# Redesigning a nanobody against a Streptomyces isomerase

A glycine sits on an exposed helix of the target, 5-carboxymethyl-2-hydroxymuconate delta isomerase from Streptomyces. Having no side chain, it lets a binder come close to the helix backbone. All structures and binding changes described here are computational predictions, not experimental observations.

Target sequence: MPHITVDCTAQVRDRLTRRAFTERLNALVVGAVDSAGTCKIFLRAATETFVVGGSGGGAFVHVDIGLLAGRTEEQKGRLSEAVLSLLDELLGADGGGEPVLSVEVRDLAPSYRLSRGGRRMSLPVPAGAVG

Starting nanobody: EVQLVESGGGLVQPGGSLRLSCAASDYTSSTNLMGWYRQAPGKGREFVAAISRGGTPVYADSVKGRFTISRDNSKNTVYLQMNSLRAEDTAVYYCAAHDFGPPPRDYWGQGTQVTVSS

This is the structural model for those sequences.
Amino acid sequence: MPHITVDCTAQVRDRLTRRAFTERLNALVVGAVDSAGTCKIFLRAATETFVVGGSGGGAFVHVDIGLLAGRTEEQKGRLSEAVLSLLDELLGADGGGEPVLSVEVRDLAPSYRLSRGGRRMSLPVPAGAVG
Amino acid sequence: EVQLVESGGGLVQPGGSLRLSCAASDYTSSTNLMGWYRQAPGKGREFVAAISRGGTPVYADSVKGRFTISRDNSKNTVYLQMNSLRAEDTAVYYCAAHDFGPPPRDYWGQGTQVTVSS
Repeated sequence: MPHITVDCTAQVRDRLTRRAFTERLNALVVGAVDSAGTCKIFLRAATETFVVGGSGGGAFVHVDIGLLAGRTEEQKGRLSEAVLSLLDELLGADGGGEPVLSVEVRDLAPSYRLSRGGRRMSLPVPAGAVG
Repeated sequence: EVQLVESGGGLVQPGGSLRLSCAASDYTSSTNLMGWYRQAPGKGREFVAAISRGGTPVYADSVKGRFTISRDNSKNTVYLQMNSLRAEDTAVYYCAAHDFGPPPRDYWGQGTQVTVSS
């Protein structure tokens, strides 16, 4: 199950939620993994932000997408670009300053375990693990 | 390049049904996600529903339980079955395809009008 965290400022969170950001993010991830039914999305708003050497209170969004291993760096990069484009669409025209946008797609560690409805879920064997 | 053609819009009474279709004329194997968006007069474009190549659907909360998205990969066509229509569903409905290939690209149809009025 993809594990997704979204860190942003409260101003940006409100703009994103009004535009159904989490539904569209879920759709992009479902499109990229093609077999996932649902994602875990944690939308977290910072109470304060700080930019070293400049004015405080800068706006930002960072999206971290953890997937089970087995995809290439190119595939993960394509998903990052798609999510970045979504953020540009939802935030690019509001005139409240341009937030800093970043997205990373990474493999969940081999230690990752999942329980759903009280059951341990089977996880796929990583590619190249023979014998 | 993907070209998208919508059909099936029209005028319908509240509580009625419509089925939209969107055919992709230049199908590519890299088109991973297709969906529907809508835009009412004076409002921004709103997500409605999307479906992966494998058939996993995602819906906006405002349409869950009333709309059903489906996909026929042999015909490169996506359908939106809209039931229990309300006046607030009145909008131009746009088909979209999201291609994750290098570079990522979004493709949009020209739109089809749906009007819910008594």

Numbering runs sequentially along each chain, without an antibody scheme, and every mutation is in the binder. The glycine is target G31, initially covered by binder L33 and F100. The binder's framework meets target E23 and R24, while CDR2 reaches target D34 in the loop after the helix.

Trial 1. N32→L in CDR1 with V58→T in CDR2 ranks better than the starting design, and both mutations are carried forward. Binder T58 keeps valine's contact with target A27, adds target E23 and N26, and hydrogen-bonds to the latter. Position 32 loses a faint contact with target G31, and binder D61 loses its backbone hydrogen bond to target E23. The new hydroxyl plausibly helps, but neither mutation is tested alone.

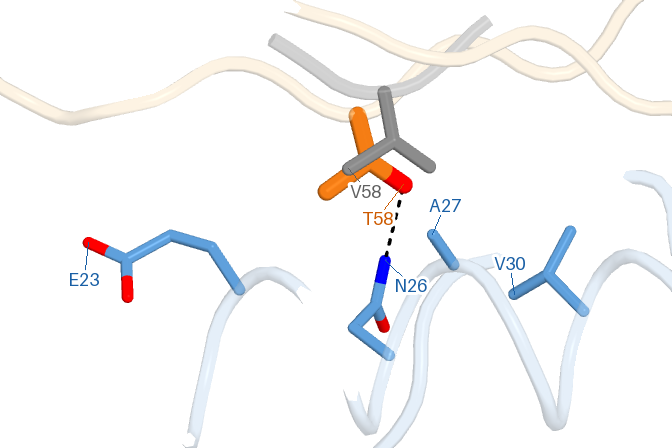
V58→T, with the old side chain gray, the new one orange, and target E23, N26, A27 and V30 blue. Here and below, any dashes link polar atoms that lie close in one sampled model; the text counts only contacts that most of the models share.

Trial 2. L33→Y in CDR1 with P102→E in CDR3 ranks far worse than the best design so far. Binder L33 rests against target A27, L28 and G31, while binder P102 grazes target R78. The variant cannot be placed reliably, so crowding by tyrosine is only a guess.

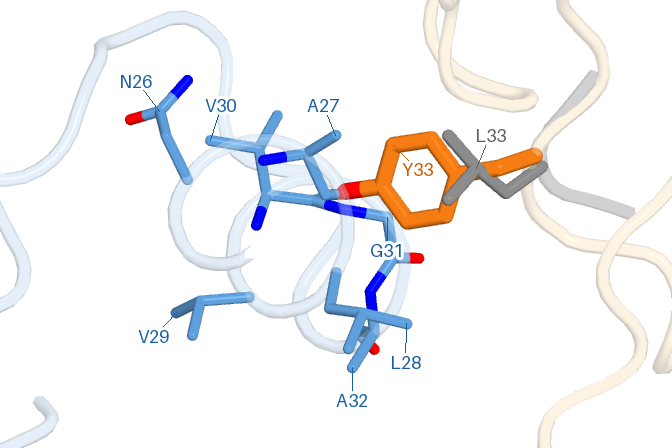
L33→Y overlaid on the earlier pose, beside target A27, L28 and G31.

Trial 3. L33→Q with Y59→E in CDR2 is predicted to be very damaging. Glutamine trades leucine's nonpolar contacts for a hydrogen bond to the backbone of target A27, while position 59 still only brushes target E23. Lost packing is the likelier cause, though an added negative charge near that glutamate may contribute.

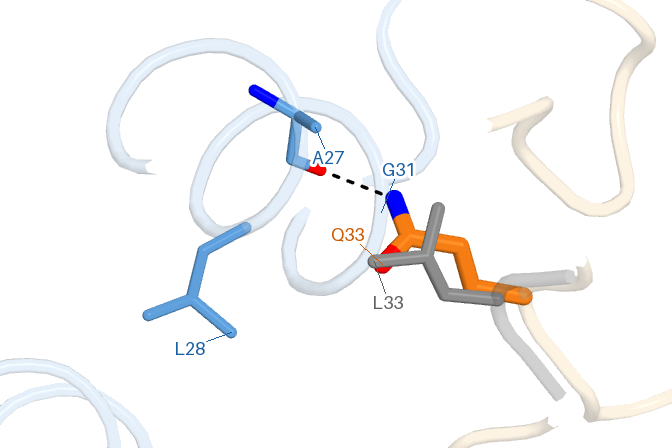
L33→Q beside target A27, L28 and G31.

Trial 4. L33→M with A50→M in CDR2 ranks far worse. Both original residues meet target A27, the alanine only lightly, and no dependable complex emerges for the variant. Two long side chains may not fit so close to the helix.

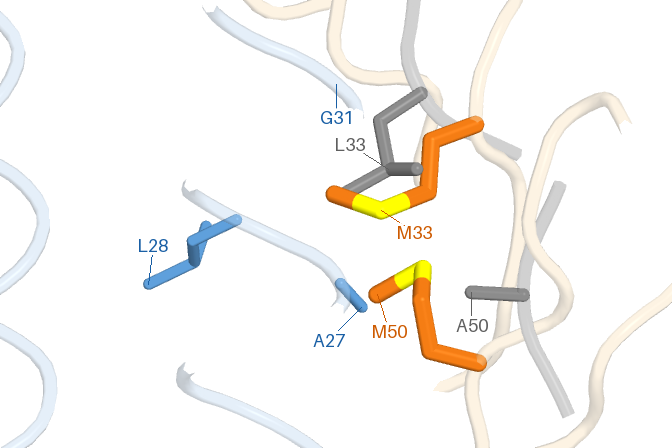
L33→M and A50→M near target A27, L28 and G31.

Trial 5. H98→F, alone in CDR3, is predicted to be highly damaging. Histidine only skims target A82, and the variant's placement is uncertain, so the contacts do not explain the loss. Its polar ring may help shape CDR3.

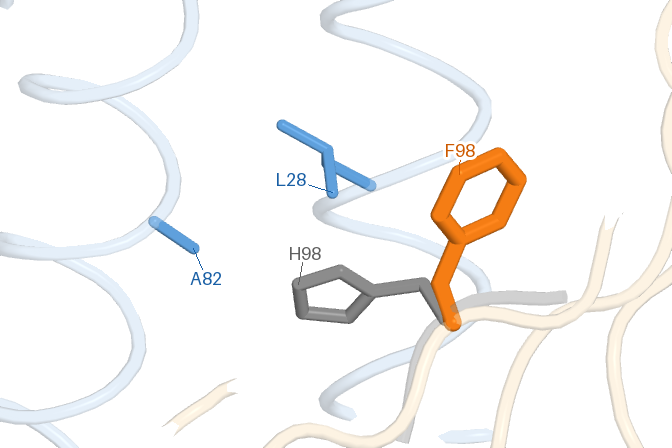
H98→F overlaid on the earlier pose, with target L28 and A82.

Trial 6. The CDR2 pair S52→G and G54→D ranks far worse. Binder S52 touches target V30, and both it and the backbone of binder G54 hydrogen-bond to target D34. The variant has no trustworthy pose. Removing the hydroxyl or bringing one aspartate near another could each be responsible.

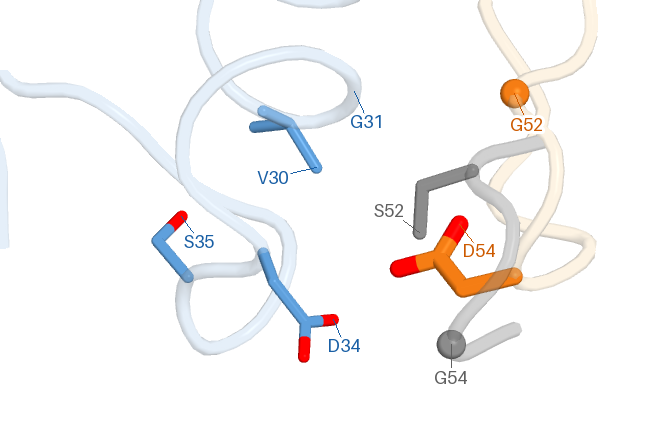
S52→G and G54→D with target V30, G31, D34 and S35.

Trial 7. S52→N with T56→L, also in CDR2, is predicted to be advantageous, and both join the best design so far. Asparagine keeps the contact with target V30 and exchanges serine's hydrogen bond to target D34 for bonds to the backbone of target V30 and S35. Leucine gives up threonine's bonds to the backbone of target S35 and A36, but extends its packing from target V30 and A36 to G37 and T38. The pair may divide the work, one satisfying backbone groups while the other covers the loop.

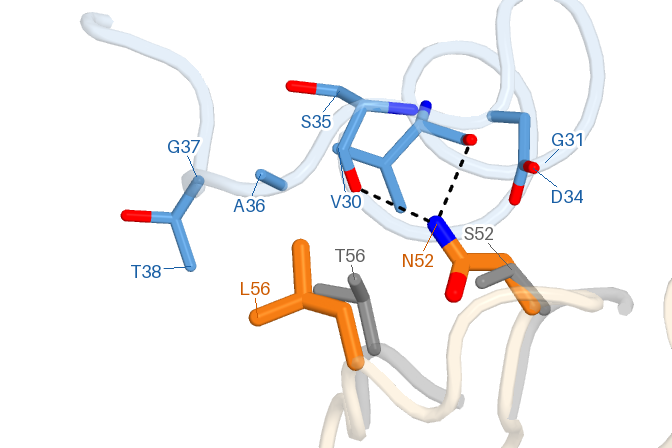
S52→N and T56→L with target V30, G31 and D34 through T38.

Trial 8. Combining Y59→H with F100→Y in CDR3 ranks far worse. Binder Y59 is marginal to the interface, whereas binder F100 lies over target L28, G31 and A32 and hydrogen-bonds through its backbone to target R78. A hydroxyl may be costly on that nonpolar patch, but the variant's pose is unresolved and either mutation could be at fault.

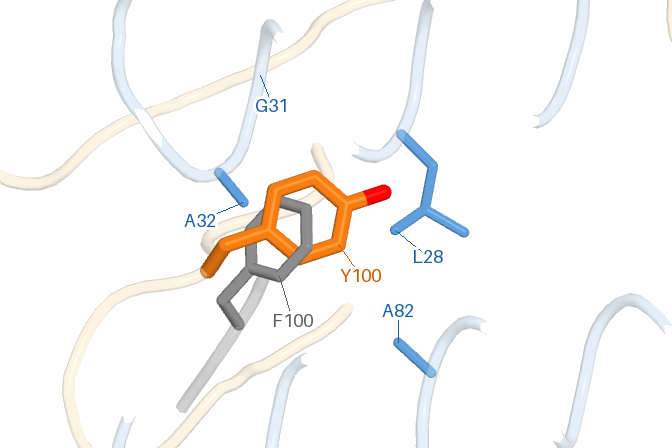
F100→Y with target L28, G31, A32 and A82.

Trial 9. P104→N in CDR3 ranks better and is kept. Proline leans on target R78, whereas asparagine hydrogen-bonds to that residue's backbone and contacts target A82. Binder H98 also settles against target L28. The amide offers hydrogen bonding that proline cannot, and removing the ring may let the loop adjust.

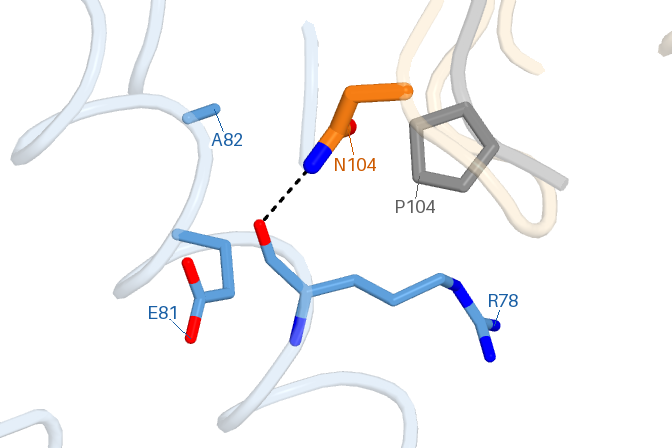
P104→N beside target R78, E81 and A82.

Trial 10. R53→L in CDR2 with H98→F is predicted to be severely damaging. Beforehand, the backbone of binder R53 hydrogen-bonds to target D34, and binder H98 meets target L28. Afterward, no contacts can be assigned with confidence. Given trial 5, H98→F could be enough to cause the loss.

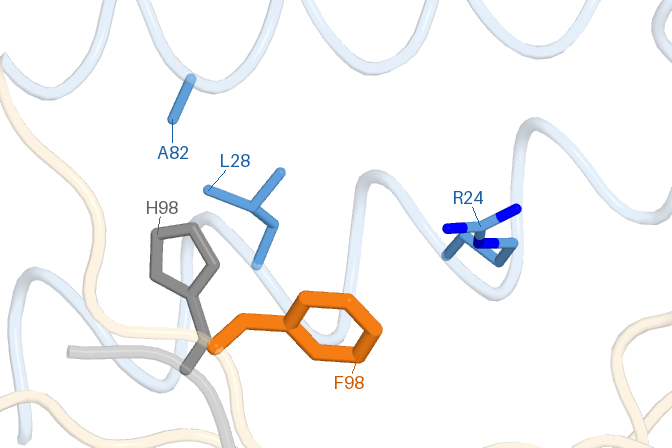
H98→F with target R24, L28 and A82.

Trial 11. R53→L by itself also ranks far worse, leaving no reliable pose. Leucine could in principle keep the backbone bond to target D34, so the contacts offer no direct explanation. Arginine's positive charge may complement that aspartate from a distance.

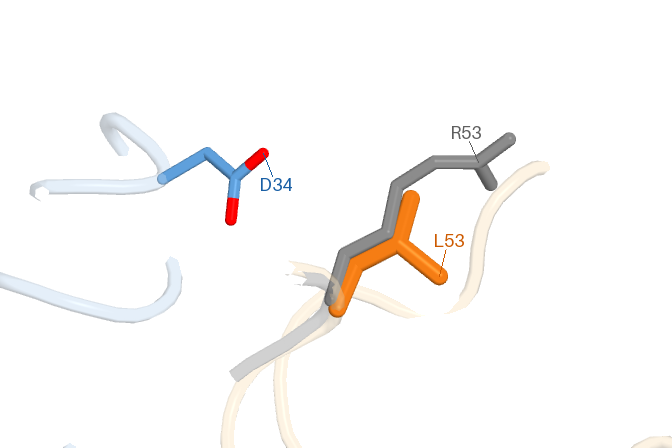
R53→L overlaid on the earlier pose, near target D34.

Trial 12. P103→D in CDR3 is predicted to be tolerated, ranking about the same, and is not kept. Neither side chain makes lasting contact with the target. Nearby, binder N104 gains packing against target R78 as binder P102 loses it, and binder H98 leaves target L28.

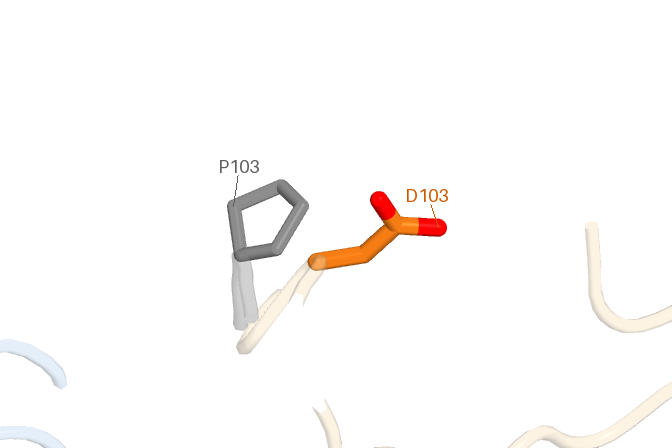
P103→D, with no target residue close enough to draw.

Trial 13. D106→W in CDR3 ranks about level with the best design so far, which stays unchanged. Aspartate has no steady partner on the target, while tryptophan reaches target L28, and binder N104 gains packing against target R78. However, binder H98 loses target L28 and binder F100 loses its backbone bond to target R78, so gains and losses may cancel.

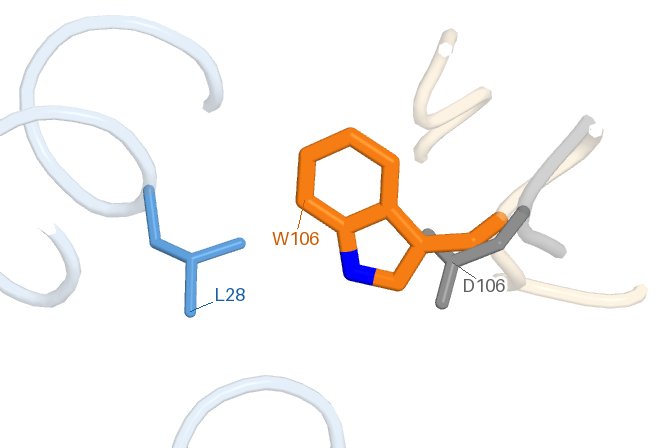
D106→W beside target L28.

Trial 14. N52→T with the reversion L56→T ranks far worse. Binder T52 touches target V30 and G31 but lacks asparagine's hydrogen bonds. Binder T56 regains a bond to the backbone of target S35, yet its packing shrinks to target A36, and binder L33 slips off target G31. The shorter, branched side chains appear to fit this region less well together.

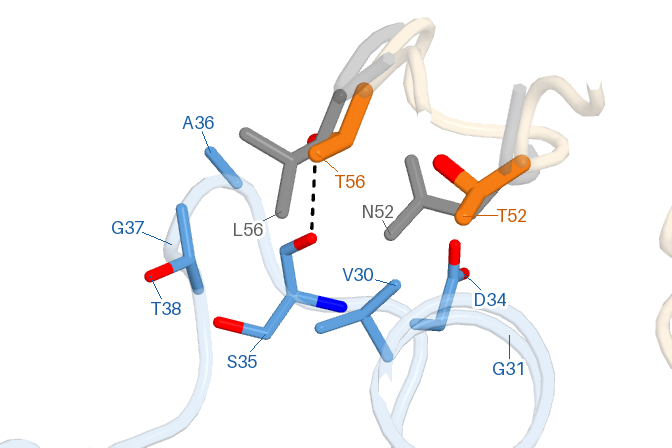
N52→T and L56→T with target V30, G31 and D34 through T38.

Trial 15. The reversion L32→N with H98→F is predicted to be strongly damaging. Binder L32 has no stable target contact, binder H98 lies against target L28, and the variant cannot be positioned confidently. Since H98→F was already damaging alone, this says little about position 32.

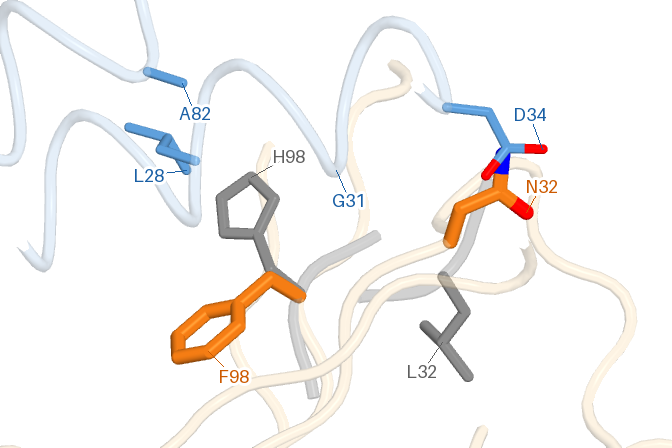
L32→N and H98→F overlaid on the earlier pose, with target L28, G31, D34 and A82.

Trial 16. H98→F alone, now in the best design so far, again ranks far worse and yields no credible complex. Phenylalanine might seem a natural partner for target L28, but histidine is preferred whether or not it makes that contact. This suggests that its polarity or smaller size matters.

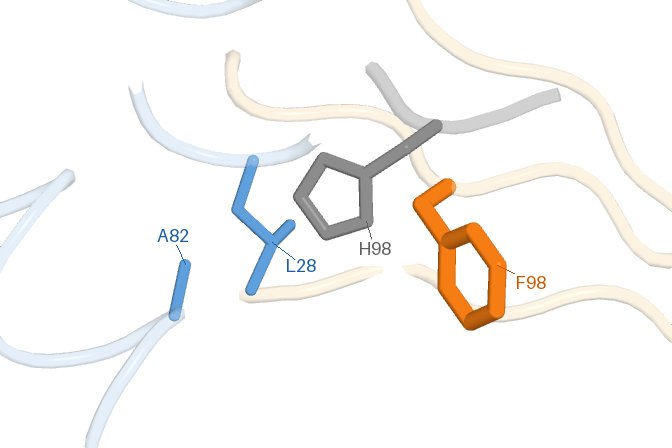
H98→F beside target L28 and A82.

Trial 17. L33→H with Y59→K is predicted to be very damaging. Binder L33 covers target A27 and G31, while binder Y59 grazes target E23. The variant's contacts are uncertain. A polar ring may suit the nonpolar helix face poorly, although position 33 is never mutated alone.

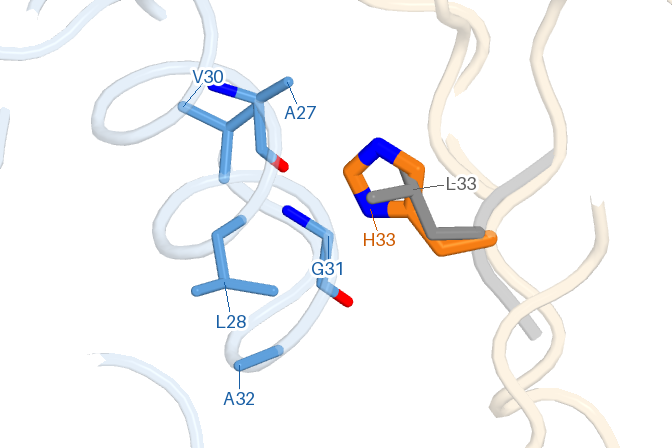
L33→H overlaid on the earlier pose, near target A27, L28 and G31.

The best design overall comes from trial 9 and carries N32→L, S52→N, T56→L, V58→T and P104→N. It ranks far better than the start, and its interface is predicted with confidence.

Final nanobody: EVQLVESGGGLVQPGGSLRLSCAASDYTSSTLLMGWYRQAPGKGREFVAAINRGGLPTYADSVKGRFTISRDNSKNTVYLQMNSLRAEDTAVYYCAAHDFGPPNRDYWGQGTQVTVSS

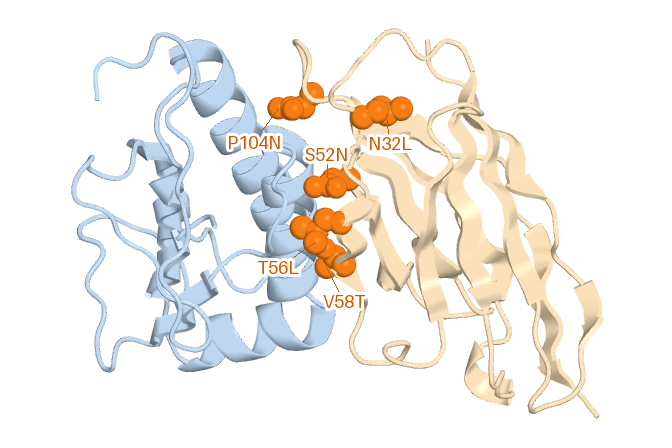
The final complex, with the target pale blue, the binder pale orange and the mutated side chains as orange spheres.

The predictions favor nonpolar cover for the helix face around target G31, supplied by binder L33 and F100. At the adjoining loop, they favor an amide at binder position 52 to bond with the target backbone, paired with leucine at 56. Binder R53 and G54 hold target D34 through their backbones. Small polar side chains suit the edges, with binder T58 at target N26 and binder N104 at target R78, while the framework aromatics Y37 and F47 cover target R24.

The clearest mutations to avoid are H98→F and R53→L, each predicted to be damaging alone. Replacing binder L33, G54 or F100 also looks unfavorable, though that evidence comes from paired mutations. Binder positions 103 and 106 accept the substitutions tried, without a predicted gain.